The target is an XRE family transcriptional regulator from Enterobacterales, and the binder is a nanobody. Residues are numbered sequentially along each chain as shown.

Target sequence: MEDFNFHAFWNGLNKEDRVAFADKAGVTVGYIRTHLSYARRQPGLKTIRRLHQACTEHGAAVTMEELIRFFE

Starting nanobody: EVQLVESGGGLVQAGDSLRLSCTASGRTSRIGVMAWFRQAPGKEREFVSVIRLAIGKTDYADSVRGRFSISADSAKNTVYLQMNSLKPEDTAVYYCAVSRIGYGDALYRPDGYDHWGQGTQVTVSS

Modelled complex:
């Protein structure tokens, strides 16, 4: 059942980790902060794959399906 | 299910070093973070150190920073805690813990972790 709370995860990263995360994901910190973390925009396939890799690297062992559900 | 087994505890003198190990088995692909906590008699379980497994990024409680070092051998699903310059104040049961997802401040609290080991006793005599 449990949904991945990407918003909470993202807000739990410190400033340096947010920059590294955004860089890995191929988007800006601002775009994540204002749009993606609130699921206001559905990322394309390339971006969501990169978001998944960034999540894994920064301590969220989530599946692609769990990440996709956040944006549905 | 994930199972955690700690080892390496013991009785040492102040100034000595000791290395703890924690080996995870079971569904280890579902582990995002691993941490060490400790509990002294009559006290609450407190944060010692954490590692984000995929990139090896670490953090430490201020009381152990510079003396303790956490590391991982992901091939063995094992995390180590190297404890140098041990003090009587380090006397405690040391617990290994894991979580699938590390949610910021929850990394530093026991309620942020899904699975726990049985603990290993470390006693530092003066």
């Amino acid at each position: 059942m449990e949904d991945f709370n990407f918003h909470a995860f993202w807000n739990g990263l410190n400033k340096e980790d947010r920059v590294a995360f955004a860089d890995k994901a191929g988007v800006t910190v601002g775009y994540i902060r204002t749009h993606l973390s609130y699921a206001r925009r559905q990322p394309g396939l390339k971006t969501i794959r990169r978001l998944h890799q960034a999540c894994t690297e920064h301590g969220a062992a989530v599946t692609m399906e769990e990440l996709i559900r956040f944006f549905e | 299910e994930v199972q955690l087994v700690e080892s390496g505890g013991g009785l040492v003198q102040a100034g000595d070093s000791l290395r703890l190990s924690c080996t995870a088995s079971g569904r280890t692909s579902r582990i995002g973070v691993m941490a060490w906590f400790r509990q002294a008699p009559g006290k609450e379980r407190e944060f010692v150190s954490v590692i984000r497994l995929a990139i090896g990024k670490t953090d430490y409680a201020d009381s152990v920073r510079g003396r303790f070092s956490i590391s991982a051998d992901s091939a063995k699903n094992t995390v180590y805690l190297q404890m140098n310059s041990l003090k009587p104040e380090d006397t405690a049961v040391y617990y290994c813990a894991v979580s699938r997802i590390g949610y910021g401040d929850a990394l530093y609290r026991p309620d942020g972790y899904d699975h726990w080991g049985q603990g290993t006793q470390v006693t530092v005599s003066s």

Both the structures and the effects described here are computed, with each predicted complex judged at its binding interface, and nothing has been measured.

The starting nanobody is the first incumbent, meaning the best design so far. In its CDR2, R52 forms a salt bridge with the target's D17, and its side chain H-bonds to the backbone of the target's H58. What does the mutation R52K do?

Prediction: R52K is expected to enhance affinity, and the mutant becomes the incumbent. K52 keeps the salt bridge with D17 and now packs against H58 instead of H-bonding to its backbone. Nearby, the binder's K57 loses its packing on D17. The retained positive charge suits acidic D17, but the contacts don't show why K should beat R.

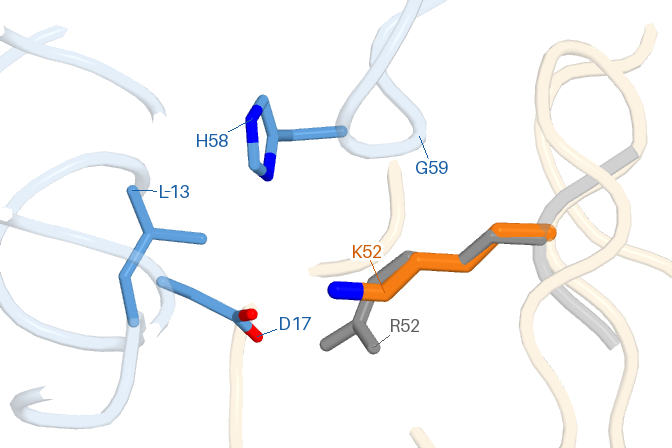
Close-up of R52K, with the old side chain in gray, the new one in orange and target residues L13, D17, H58 and G59 in blue. Here and below, any dashes link polar atoms that lie close in one sampled model; the description keeps to bonds found in a majority of the models.

Two mutations now arrive together, K52R in CDR2 and I101E in CDR3. How does the double mutant K52R/I101E compare with the incumbent?

Prediction: It is strongly disfavored by the calculation, and the incumbent stays. I101 packs on the target's F4, A60 and V62, whereas the mutant has no reliably placed interface from which to read contacts. K52R alone simply restores the starting nanobody, which does have a usable predicted pose, so suspicion falls on I101E. A likely reason is that a charged side chain is a poor match for a nonpolar patch.

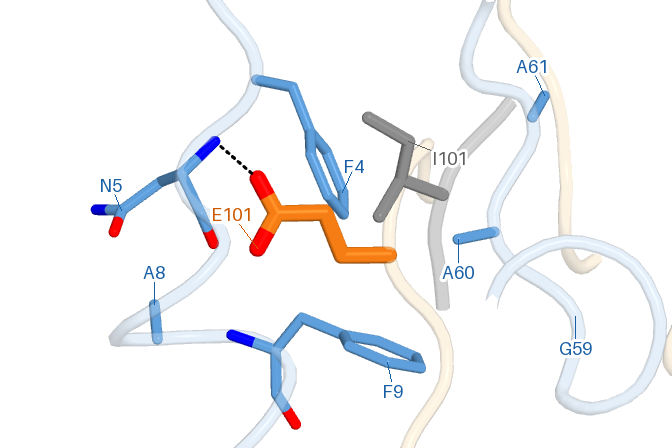
Close-up of I101E, with target residues F4, N5, A8, F9, G59, A60 and A61.

G32, in CDR1, makes only slight contact with the target's G59 and A61. What follows from G32D?

Prediction: G32D is predicted to destabilize the complex severely, so the incumbent is unchanged. The model loses confidence in how the two proteins dock, and D32 has no dependable contacts to describe. The mutation puts a larger, negatively charged side chain where there was none, beside two small target residues, which may be what the interface can't absorb.

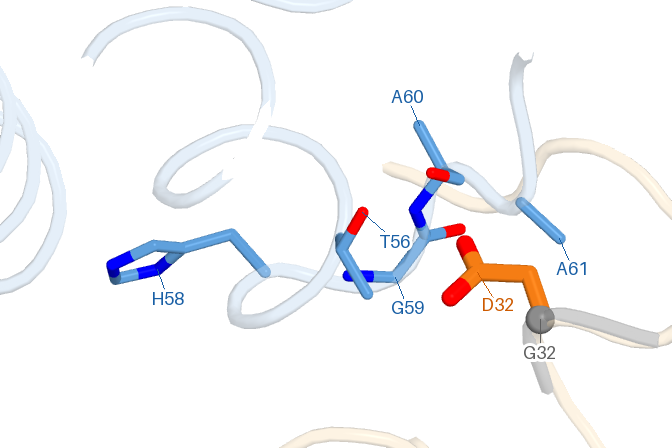
Close-up of G32D, the variant laid onto the earlier design's pose, with target residues T56, H58, G59, A60 and A61.

I101 returns, this time with a smaller change that keeps it nonpolar. Is I101V better, worse or neutral?

Prediction: I101V is predicted to be tolerated, with affinity about the same, and the incumbent is retained. V101 still packs on F4 and A60 of the target, and exchanges V62 for F9. One nonpolar, branched side chain replaces another, which probably explains the small effect.

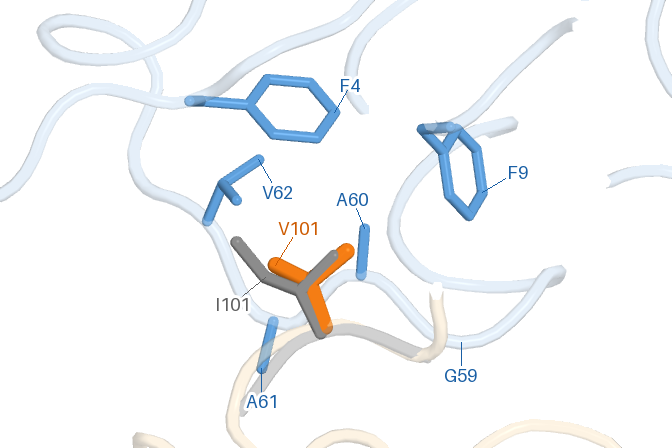
Close-up of I101V, with target residues F4, F9, G59, A60, A61 and V62.

M is also nonpolar, and longer than V. Does I101M behave like I101V?

Prediction: No. I101M is expected to reduce affinity greatly, and the incumbent holds. The contacts of I101 with F4, A60 and V62 have no trustworthy counterpart in the mutant, because its docking is uncertain. Polarity can't account for this, and the contacts offer no other clear reason. Being nonpolar is evidently not enough at position 101.

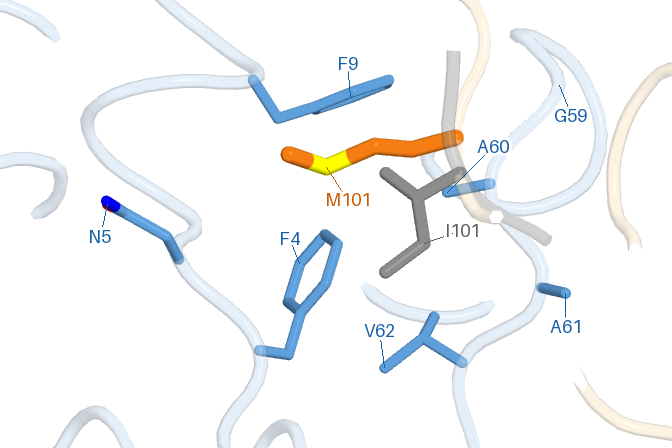
Close-up of I101M, with target residues F4, N5, F9, G59, A60, A61 and V62.

I101V is now paired with a second CDR3 mutation, Y103E. In the incumbent, the Y103 side chain H-bonds to the backbone of the target's N5 and packs on N5, A8 and F9. What becomes of I101V/Y103E?

Prediction: The double mutant is predicted to be highly damaging, and the incumbent remains. No well-defined interface survives in the model. Since I101V alone is tolerated, the loss points to Y103E. Replacing an aromatic ring with a negative charge probably forfeits the packing on A8 and F9.

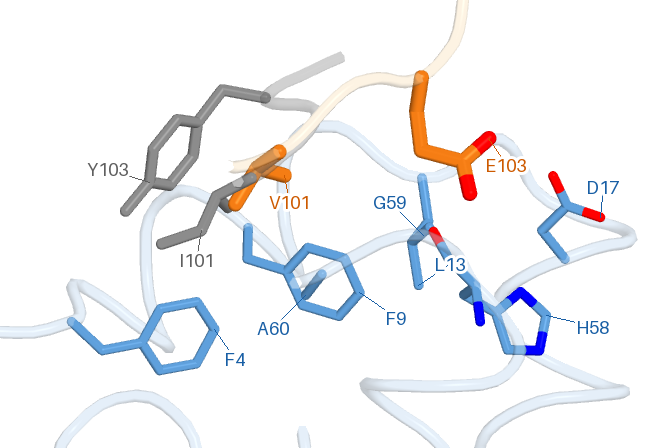
Close-up of I101V and Y103E, with target residues F4, F9, L13, D17, H58, G59 and A60.

Two arginines change at once, R30L in CDR1 and R100F in CDR3. Both form salt bridges with the target's E66, and R100 also packs on A61 and shares a backbone-backbone H-bond with it. How does R30L/R100F fare?

Prediction: The calculation disfavors it by a wide margin, so the incumbent is kept. The predicted docking becomes too uncertain to assign contacts to L30 or F100. Removing two positive charges that face an acidic residue is a plausible cause, but this mutant can't show how much each mutation contributes.

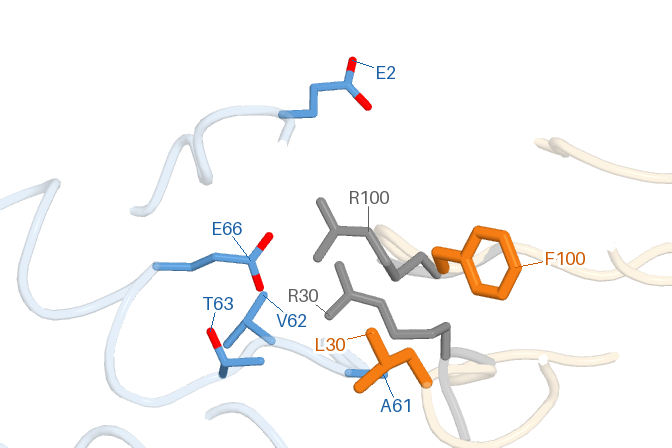
Close-up of R100F and R30L, the variant laid onto the earlier design's pose, with target residues E2, A61, V62, T63 and E66.

In CDR2, I55 packs on the target's E57. What is the effect of I55H?

Prediction: I55H is predicted to destabilize the complex strongly, and the incumbent stands. The mutant's pose is too unsure to say whether H55 meets E57 at all. H is more polar than I, which may matter, but the single contact of I55 doesn't explain so large a loss.

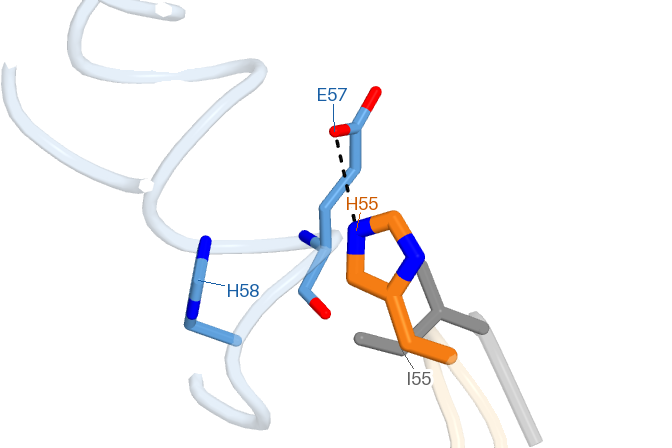
Close-up of I55H, with target residues E57 and H58.

A54, also in CDR2, packs on the target's T56 and E57. It changes together with I101 in the mutant A54K/I101A. What is the result?

Prediction: Affinity is expected to fall sharply, leaving the incumbent in place. Neither K54 nor A101 can be placed with confidence. I101A strips away most of a nonpolar side chain that packs on F4, A60 and V62, while A54K adds length and charge. Either could be responsible, and the pair alone can't separate them.

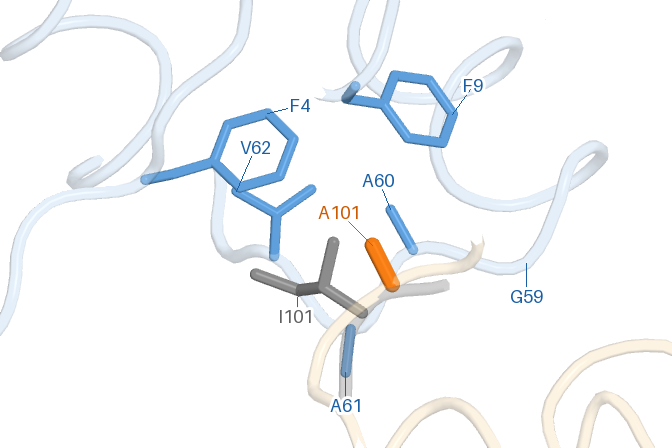
Close-up of I101A, with target residues F4, F9, G59, A60, A61 and V62.

The next mutant swaps one basic residue for another at two positions, K52R and R100K. Does K52R/R100K hold its ground?

Prediction: Not quite: it is predicted to be damaging, though less drastically than a mutant whose pose is lost. The incumbent is unchanged. R52 keeps the salt bridge with D17 but not the packing on H58, while K100 keeps its salt bridge with E66 and its packing and backbone H-bond with A61. K52R alone would undo the earlier gain from R52K, so the separate cost of R100K, if any, is unclear.

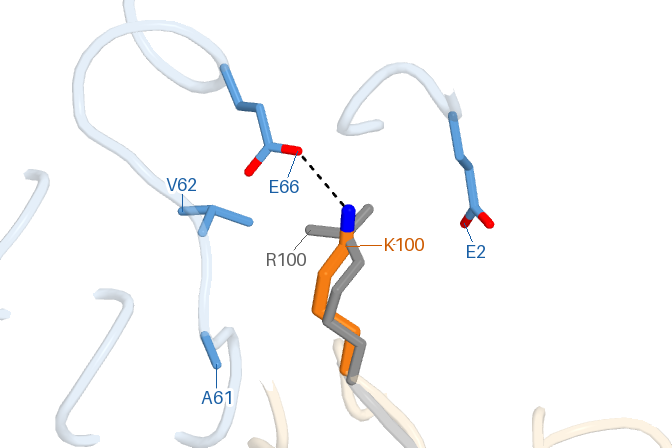
Close-up of R100K, with target residues E2, A61, V62 and E66.

V33, in CDR1, has only a marginal contact with the target's G59. What does V33Q do?

Prediction: V33Q is heavily disfavored by the calculation, and the incumbent survives. The model gives no firm placement for Q33. A longer, polar side chain may fit poorly beside G59, although so slight a contact would not by itself suggest such a large effect.

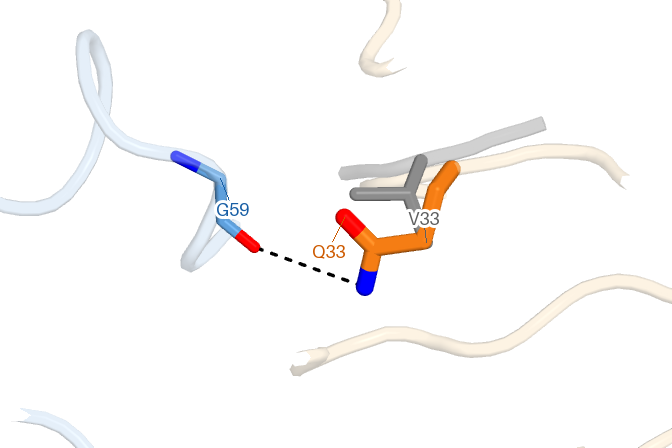
Close-up of V33Q, with target residue G59.

I101A now appears without A54K. How does the single mutant compare?

Prediction: I101A alone is expected to reduce affinity greatly, so the incumbent stays. The packing of I101 on F4, A60 and V62 is not replaced by any interface the model trusts. The small A side chain probably fills too little of this nonpolar site. This mutation is therefore sufficient for a severe loss, and the effect of A54K remains unknown.

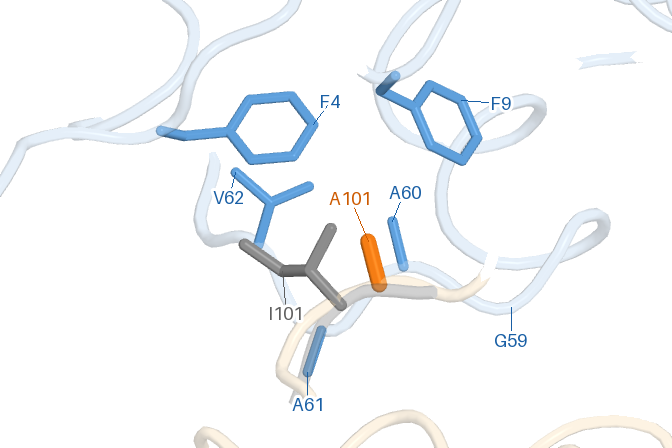
Close-up of I101A, with target residues F4, F9, G59, A60, A61 and V62.

Position 101 next receives a large aromatic residue. What does I101F do?

Prediction: I101F is predicted to be advantageous, and the mutant becomes the new incumbent. F101 packs on E2, F4, A61 and V62 of the target, and the binder's R30 gains a salt bridge with E2. In exchange, G102 loses its backbone-backbone H-bond with G59. The broad nonpolar ring likely suits F4 and V62 well enough to outweigh that loss.

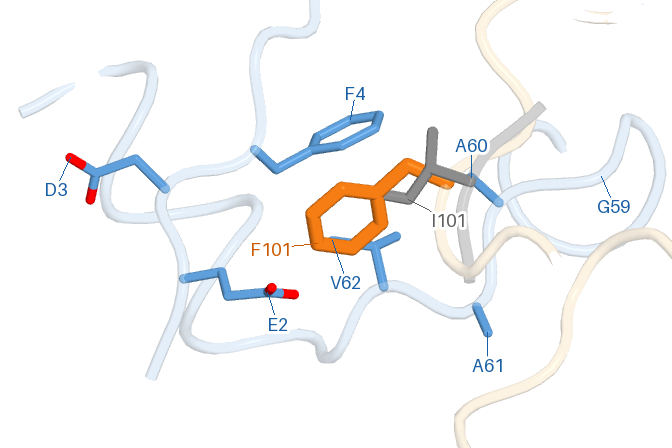
Close-up of I101F, with target residues E2, D3, F4, G59, A60, A61 and V62.

Two mutations join the F101 design, I55V in CDR2 and G104H in CDR3. G104 has only a glancing contact with the target's G12. Does I55V/G104H help?

Prediction: Yes, it is predicted to stabilize the complex, and it takes over as the incumbent. V55 still packs on E57, while H104 packs on F9, G12 and L13. The new contacts make G104H the likelier source of the gain, since G has no side chain to offer, but the two mutations are not tested apart.

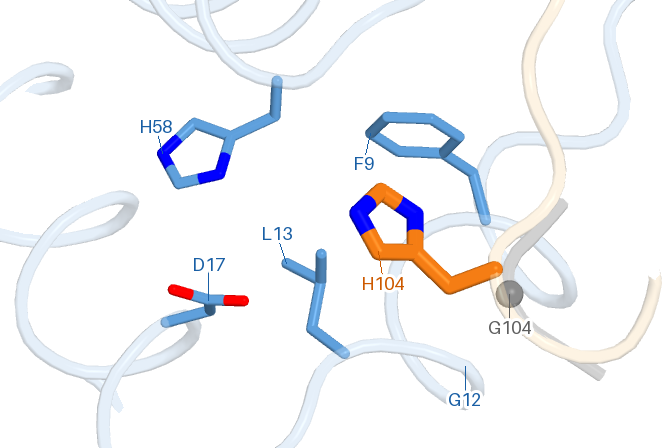
Close-up of G104H, with target residues F9, G12, L13, D17 and H58.

R30 now forms a salt bridge with the target's E2. What happens when R30L removes it?

Prediction: Little changes: R30L is predicted to be tolerated, and the incumbent is retained. L30 only grazes A61. The E2 salt bridge therefore seems to add little in this design. This also shifts some suspicion for the failed R30L/R100F mutant towards R100F, though that pair was built on a different incumbent.

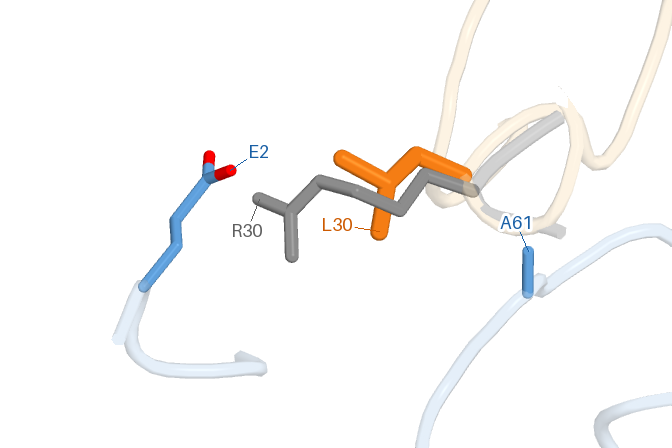
Close-up of R30L, with target residues E2 and A61.

Y103 packs on the target's F4, N5, A8 and F9, and its side chain H-bonds to the backbone of N5. Y103F keeps the ring but drops the hydroxyl. Is the ring enough?

Prediction: It is not. Y103F is predicted to be severely damaging, and the incumbent stays. The mutant's docking is no longer modelled with confidence. F can't make the side-chain H-bond to N5, and losing it is the probable reason.

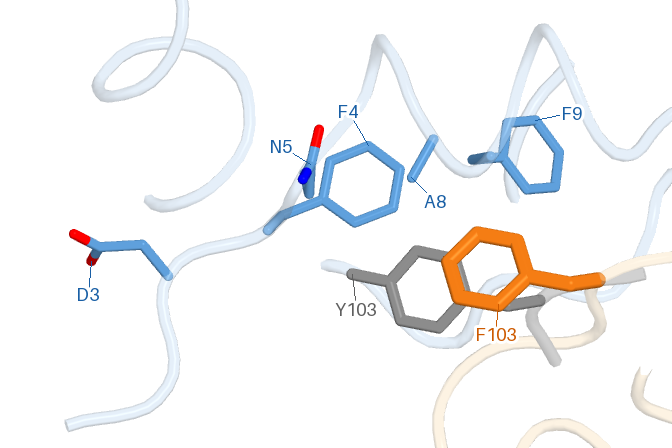
Close-up of Y103F, with target residues D3, F4, N5, A8 and F9.

The overall best design is the starting nanobody carrying R52K/I55V/I101F/G104H. It is expected to bind far better than the start, though its predicted interface is only moderately confident.

Final nanobody: EVQLVESGGGLVQAGDSLRLSCTASGRTSRIGVMAWFRQAPGKEREFVSVIKLAVGKTDYADSVRGRFSISADSAKNTVYLQMNSLKPEDTAVYYCAVSRFGYHDALYRPDGYDHWGQGTQVTVSS

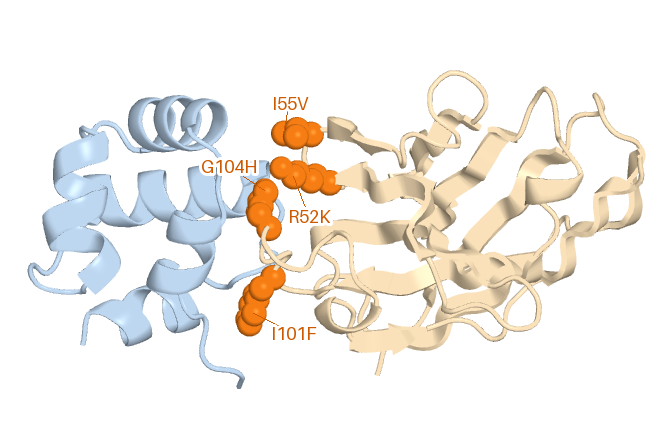
The whole final complex, with the target in pale blue, the binder in pale orange and the side chains that differ from the start as orange spheres.

What does this target want from a binder? The predictions favor a CDR3 that covers its nonpolar surface. Position 101 wants a side chain that fills the site by F4 and V62: F is best, I and V are workable, and A, M and E are to be avoided. Position 103 wants Y, for both its ring and its H-bond to the backbone of N5; neither F nor E substitutes. At position 104, H is favored for its packing on F9, G12 and L13, with the caution that it arrived alongside I55V.

Basic residues suit the acidic parts of the target. R100 forms salt bridges with E2 and E66 in the final model and is best kept, although no mutant tests it alone. K is preferred to R at position 52, where it packs on H58 and G59 in the final model, while K57 holds the salt bridge with D17. R30 appears dispensable in the final design.

Around the edges, small or nonpolar residues are the safer choice. G32 and V33 are best left alone, since D and Q there are predicted to be very costly. Position 55 accepts V, at least alongside H104, but not H. A54 is prudent to keep, as K has been tried there only together with the damaging I101A.